# Minibinder design against an archaeal THUMP domain-containing protein: a review by interface position

The target is a THUMP domain-containing protein from Archaea; the sequence shown may be one domain of it.

Target sequence: MEEANLLVTFDPENRFEARYEVEEMLKEVGEEDPNFLCSRVHGLFQLHVDMDPKEIAKKLDSLCREDPSRFWYTYHWIPVEKWCSSTIEEMSRIVKEFAGRIQPEERWRMRIDKRLYEKYHTQELIEELTKHVDRPKVDLENPNKTIRIEIIGERAGLSLLKPREHFSVNDVKDEVLTTKK

Starting minibinder sequence: NKEEELRKLLKEAQRKGKISDRLAAFYEHFLANDDDDDDSPDYKAERKAFIERSIEFFKKILAQ

The two are predicted to dock like this:
């Protein structure tokens, strides 16, 4: 059984339209056979793709900038590099690894989203997990790298993402509309 | 059976020019992709409800 390496959030009231959008956009960038895995979370597709999900996200960002009307129902396209149990110990292990991939001069941040998870508040998780990142340049607005954590119940998906390696449909649309001249 | 009703309504809407090519392509794709589901445990119920809503949608646009 393959693990998801790409998460896509969408409007749960338009699930079938969102699925078609995902399939058509992935086909456009050369991923013709995405595997939709079982997801118990409303508004979240969990996918396994053969192409590098970070390259997919960057290509889709570009497509959206060229023609924002191609995206109607999906919100965020988020690569996942590693999965672990959603315990502090297991997540800390991966965060330490990612910290080694952040250069001392690079600006970084942590972003945590939680679904079906009530053990700790987000503030508590950030406080505990960032203890493992010995890098001084925190920047919430303009990071070079984001440690992205998606907690889903007892599992956590983690990625280290550069700009545009997380594709936010609405952020791109807003940028295009405000620079349209 | 409800799927067959939706297929008939889709074809009628296409013949009468009541539906865009884009929306028709979505419904053709939706109807071709049945049962082989990697999605949430509510998929079958959601699919049934979507088919029923879609039938009502097509009945409305065809009644105009």

Every structure and every outcome below was computed by a structure prediction model, and none has been checked by experiment.

## Helix 2 and the loop, facing W72, Y20 and R15

The first mutant combined R22S + H29N + S40E, and it ranked worse than the starting design. In that design, R22 on helix 2 lay against the target's W72, H29 packed on the target's Y20 and hydrogen-bonded to its E23, and S40 in the loop hydrogen-bonded to its R15. The mutant's placement was too uncertain to read new contacts. Serine and asparagine are smaller than the residues they replaced, so weaker coverage of W72 and Y20 may have contributed, but the three effects cannot be separated. The starting design remained the running best.

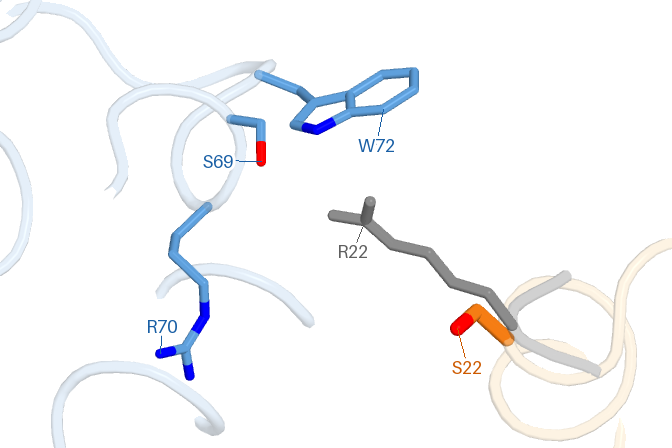
R22S laid onto the earlier design's pose, with the old side chain gray, the new one orange and the target's S69, R70 and W72 blue. Each close-up shows one of several predicted models, with close polar atoms joined by dashes; the discussion ignores those that don't recur across predictions.

H29F + S40D + E46N came next, again on the starting design, and the predicted effect was negative. H29 and S40 had the contacts just described, while E46 on helix 3 formed a salt bridge with the target's R15 and packed on its F16. No dependable pose emerged for the mutant. Phenylalanine cannot hydrogen-bond to E23 through its side chain, and asparagine has no charge to offer R15; either loss may have mattered. The running best was unchanged.

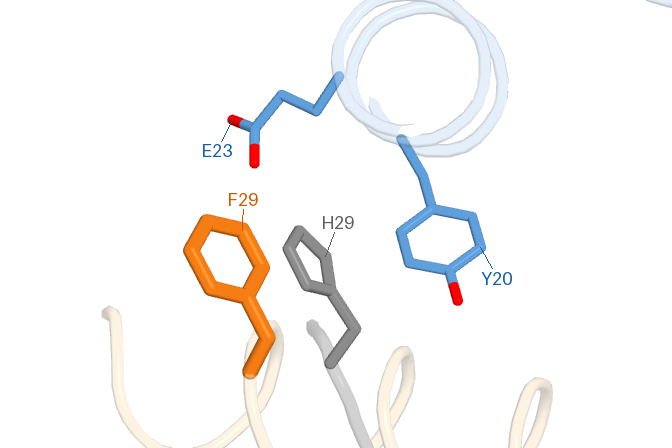
H29F beside the target's Y20 and E23.

## Helix 3, facing R15 and F16

E46M was tried alone and ranked about level with the running best, so the starting design was kept. The substitution removed the salt bridge to the target's R15, yet M46 still packed on both R15 and F16. A plausible reading is that methionine's long, nonpolar side chain made up in packing for the charge it gave away.

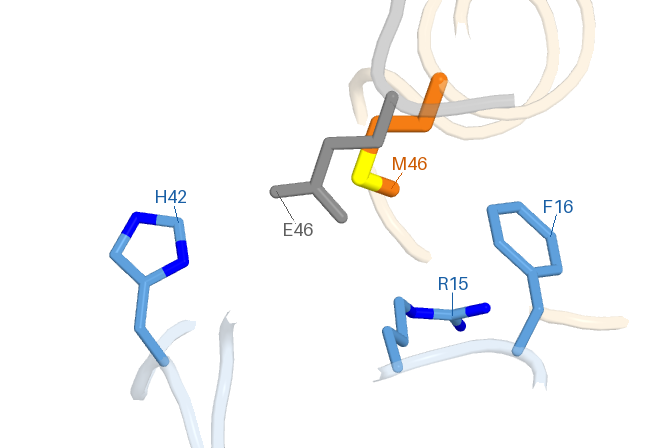
E46M beside the target's R15, F16 and H42.

At the same position, E46P came out behind in the prediction. The glutamate's salt bridge to the target's R15 and its packing on F16 could not be traced in the mutant, whose modelled placement was unreliable. Proline is short and rigid, so it probably offered neither glutamate's charge nor methionine's reach. The starting design still stood.

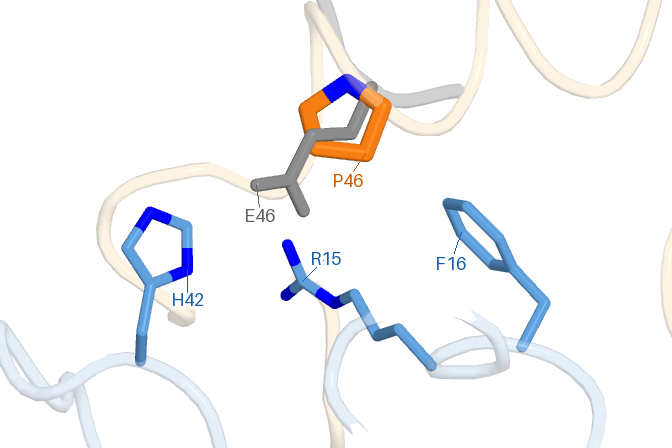
E46P laid onto the earlier design's pose, near the target's R15, F16 and H42.

The next mutant carried F30L + E46K + R47Q and ranked worse. Before the change, F30 on helix 2 and R47 on helix 3 both packed on the target's F16, alongside E46 with its salt bridge to R15. The mutant's contacts could not be read with confidence. E46K put a positive charge where a negative one had faced the target's arginine, a likely source of repulsion, though the other two substitutions may share the blame. The running best did not change.

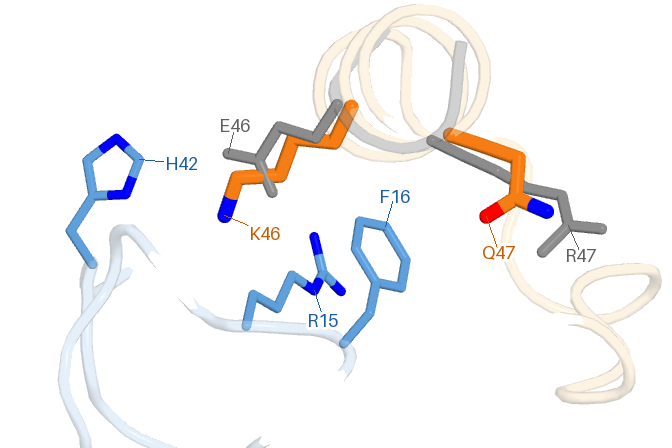
E46K and R47Q laid onto the earlier design's pose, near the target's R15, F16 and H42.

## The acidic loop and its surroundings, facing R15 and R19

D37K, a single substitution in the loop, ranked far better and became the new running best. D37 had formed salt bridges with the target's R15 and R19; K37 instead sat close to R19 with the same charge, which by itself should be unfavorable. Elsewhere, D39 gained a backbone-to-backbone hydrogen bond with the target's S39, and P41 packed on its C38. In this pose D39 was also the residue salt-bridged to R15 and R19. Lysine may have eased the crowding of negative charge in a run of six aspartates, leaving D39 to meet the arginines.

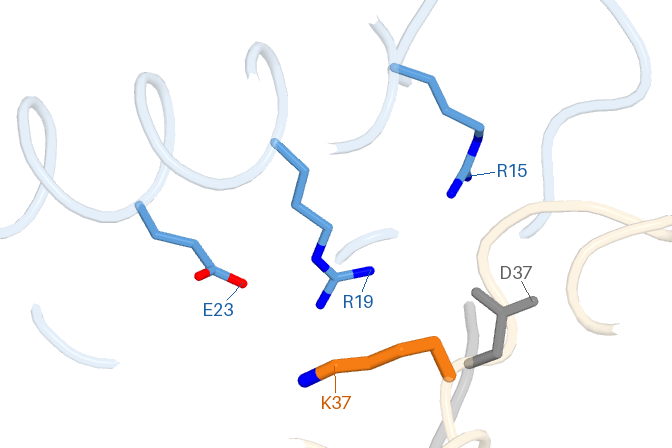
D37K beside the target's R15, R19 and E23.

On this new background, A45E on helix 3 ranked far worse. Neither the alanine nor the glutamate had a lasting contact with the target. The changes appeared in the loop: D39 lost its salt bridges to the target's R15 and R19 and its backbone bond to S39, packing on C38 instead, while D38 picked up a salt bridge with R15. Losing D39's anchoring fits the drop, but the contacts do not show why a change at position 45 would cause it. The D37K design was retained.

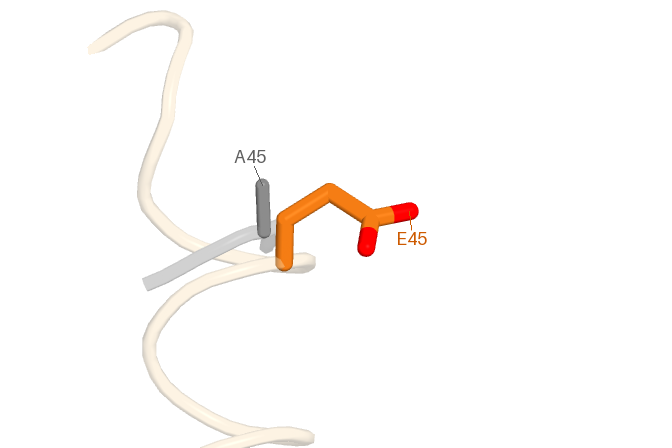
A45E, with no target residue close enough to be drawn.

D36I + K37P + K60E followed, and the mutant came out behind in the prediction. Positions 36 and 60 made no stable target contact before or after. K37 had been near the target's R19, and P37 touched nothing consistently. Removing the like charge near R19 therefore brought no visible benefit, and the contacts leave the decline unexplained. The running best held.

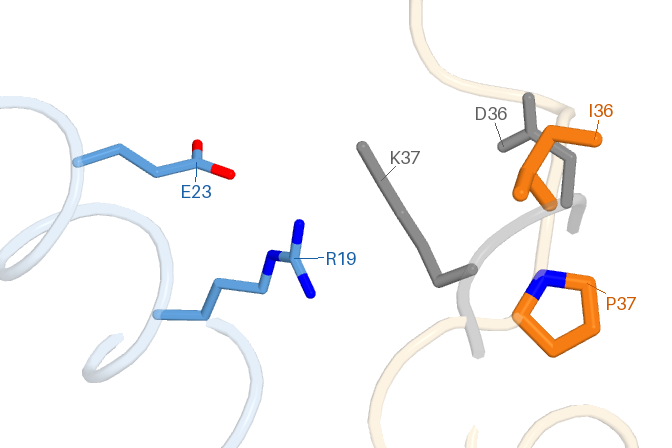
K37P and D36I in the loop, near the target's R19 and E23.

## Position 22, facing W72

R22E, tested alone, ranked far worse. R22 had packed on the target's W72, whereas E22 made no steady contact with the target. Two other contacts disappeared as well: P41 on C38 and the packing of E46 on R15. Glutamate is shorter than arginine and oppositely charged, so it was probably a poor substitute against the broad aromatic face of W72. R22 stayed in the running best.

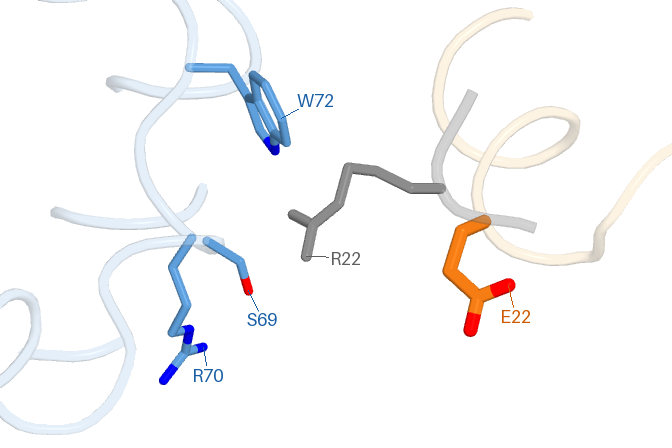
R22E beside the target's S69, R70 and W72.

## Position 39, facing R15, R19 and S39

D39E kept the negative charge but lengthened the side chain, and it ranked worse. The aspartate's salt bridges to the target's R15 and R19 vanished, as did the backbone bond to S39. E39 made only a faint contact with C38, and P41 no longer packed there. Charge alone was evidently not enough in this model; the shorter acid seems to suit the site better. D39 was kept.

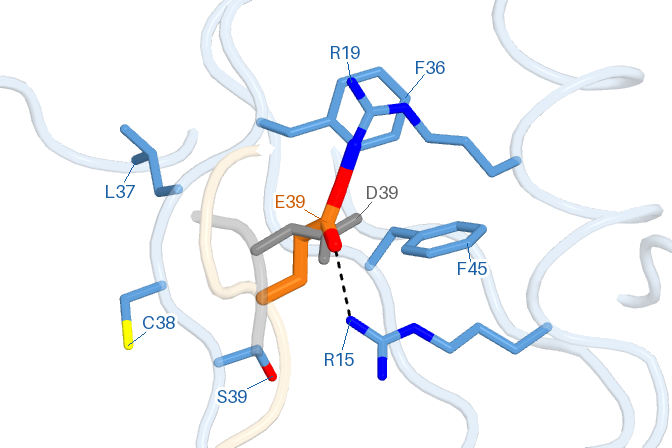
D39E beside the target's R15, R19, F36, L37, C38, S39 and F45.

D39Q, made on the same running best, also had a negative predicted effect. Q39 packed on the target's C38 but lost both salt bridges and the backbone bond to S39, and P41 again left C38. The neighboring D38 gained a salt bridge with R15, which did not restore the ranking. Glutamine is polar but uncharged, so it could not replace aspartate's pairing with two arginines. The running best stood.

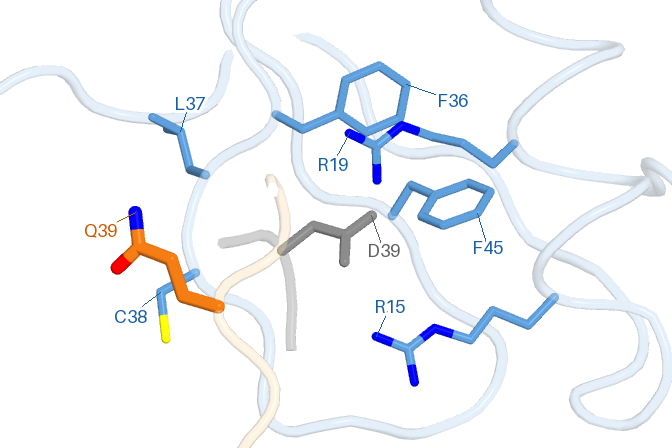
D39Q beside the target's R15, R19, F36, L37, C38 and F45.

## Combined changes across the loop and both helices

K37D + R47H + F50Y ranked far worse. It returned position 37 to the starting aspartate while altering two helix 3 residues: R47, which packed on the target's F16, and F50, which packed on F16 and E17. No trustworthy pose was available to show what replaced those contacts. Tyrosine adds a polar group to a side chain that had been purely nonpolar, a possible penalty, but no single substitution can be held responsible. The running best was retained.

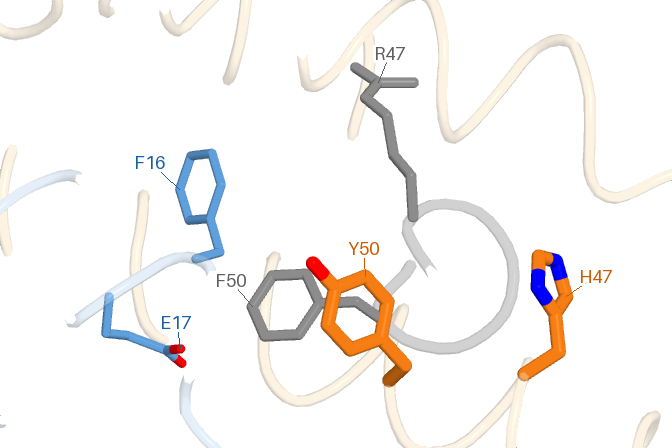
F50Y and R47H beside the target's F16 and E17.

The mutant F26T + H29G + D39W was also far worse in the ranking. F26 had packed on the target's F16, E17 and Y20; H29 had packed on Y20 and bonded to E23; D39 had held R15, R19 and S39. The model gave no firm placement after the changes. Threonine and glycine offer much less surface than phenylalanine and histidine, and tryptophan has no negative charge, so several losses may have combined. The running best was unchanged.

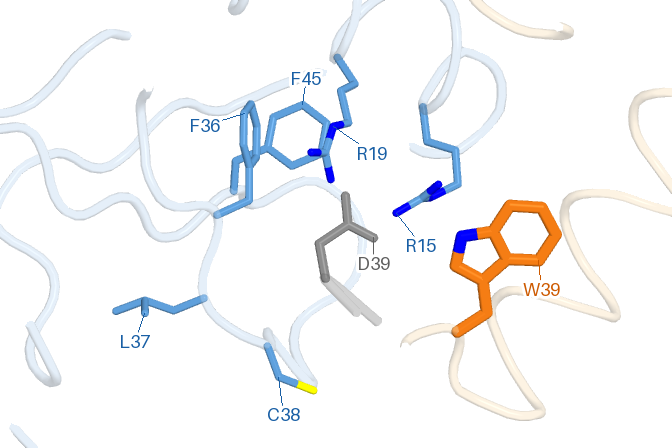
D39W laid onto the earlier design's pose, near the target's R15, R19, F36, L37, C38 and F45.

## Position 22 revisited

R22Y ranked about the same as the running best, which was kept. Its pose, however, was different: instead of W72, Y22 packed on the target's W108, R109, I126, T130, V138 and L140, and its side chain hydrogen-bonded to the backbone of M110. Tyrosine's aromatic, partly polar side chain plausibly suited that mixed surface. Because the binder had moved, the result says little about tyrosine as a partner for W72.

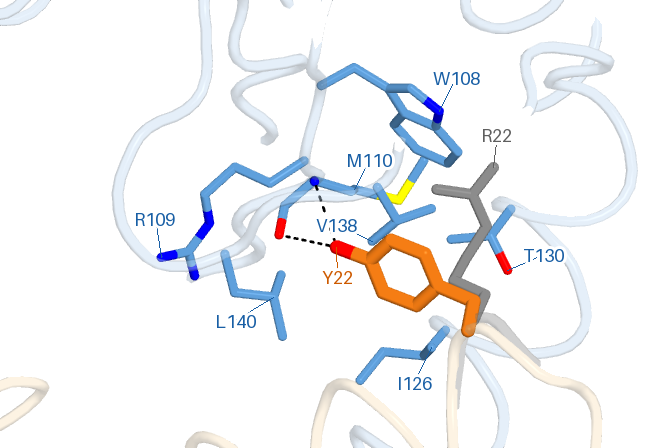
R22Y with the old binder laid onto the new pose, beside the target's W108, R109, M110, I126, T130, V138 and L140.

## Position 39 revisited

D39I replaced the acid with a nonpolar side chain and ranked worse. I39 packed on the target's F36, L37, C38 and F45 and preserved the backbone bond to S39, but the salt bridges to R15 and R19 were gone and P41 lost C38. The added nonpolar packing apparently did not repay the lost charge pairing. Aspartate remained in the running best.

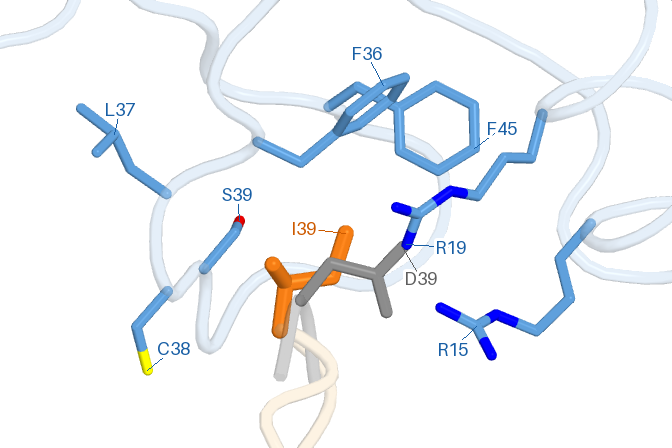
D39I beside the target's R15, R19, F36, L37, C38, S39 and F45.

## Helix 2, facing R19, Y20 and E23

L23R + H29W + D38G ranked better and became the new running best, carrying D37K along with it. W29 packed on the target's R19, Y20 and E23 and kept the hydrogen bond to E23, where H29 had packed only on Y20. R23, like L23, had no stable target contact, and G38 lightly touched L37 and C38, much as D38 had touched C38. Tryptophan's larger aromatic surface is a reasonable explanation, but the substitutions were not tested separately, so the gain belongs to the set.

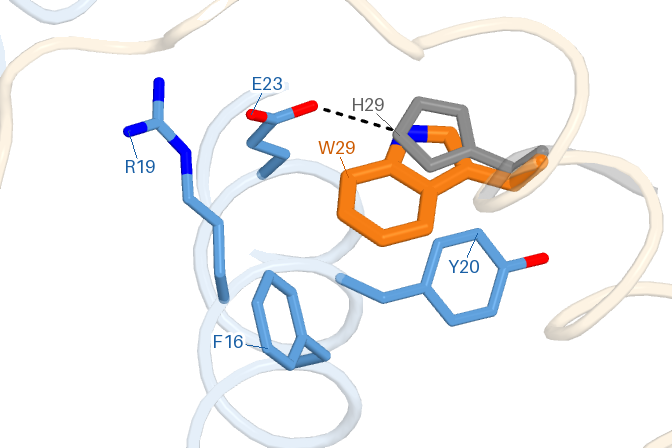
H29W beside the target's F16, R19, Y20 and E23.

On this updated background, D39I was tried again and came out behind. D39 had salt-bridged to the target's R15 and R19, packed on F36 and shared a backbone bond with S39. I39 kept the backbone bond and packed on R19, F36 and F45, but could form no salt bridge. The backbone of D35 gained a hydrogen bond to R19, while W29 lost its contacts with E23 and P41 its packing on R40. Lost charge pairing again fits the result. The L23R + H29W + D38G mutant was kept.

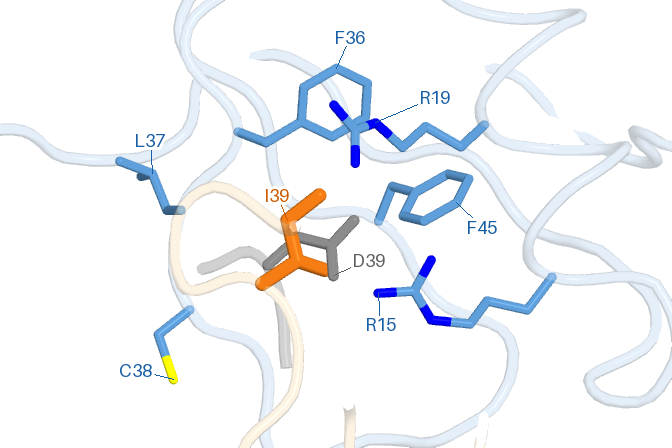
D39I on the updated background, beside the target's R15, R19, F36, L37, C38 and F45.

## The overall best design

The best design overall carried L23R + H29W + D37K + D38G relative to the start, and it ranked far better than the starting design, with a confidently predicted interface.

Final minibinder sequence: NKEEELRKLLKEAQRKGKISDRRAAFYEWFLANDDDKGDSPDYKAERKAFIERSIEFFKKILAQ

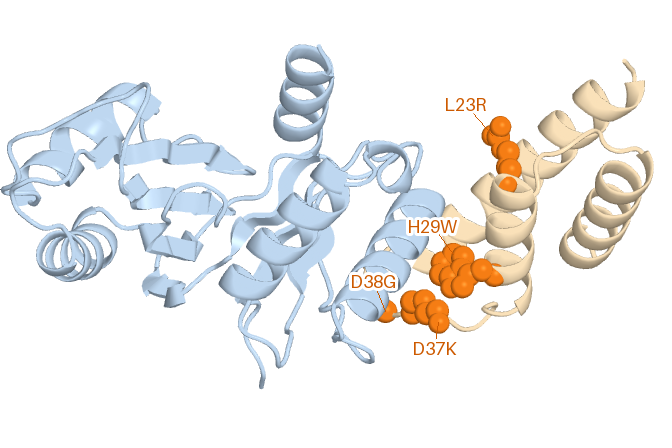
The whole final complex, with the target pale blue, the binder pale orange and the side chains that differ from the start shown as orange spheres.

## What this target wants from a binder

The predictions favor a compact acid at binder position 39, reaching the target's R15 and R19. Glutamate, glutamine and isoleucine all ranked worse there, so neither charge alone nor nonpolar packing alone sufficed. At position 37, lysine is favored over the starting aspartate, even though it sits near R19.

Around the target's F16, the final design uses F26, F30, Y43, E46, R47 and F50. Keeping the aromatic residues is prudent, although F26, F30 and F50 were changed only in combinations and Y43 never was. Position 46 accepts glutamate or methionine; proline is disfavored, and lysine fell behind in a combined mutant.

Position 29 appears to want an aromatic side chain that can also hydrogen-bond to E23. Tryptophan is the favored choice, with the caution that it arrived alongside two other substitutions. At position 22, arginine is favored against W72 and glutamate is best avoided; tyrosine ranked level only in a different pose. Finally, the predictions advise against glutamate at position 45, a reminder that a residue without target contacts can still matter.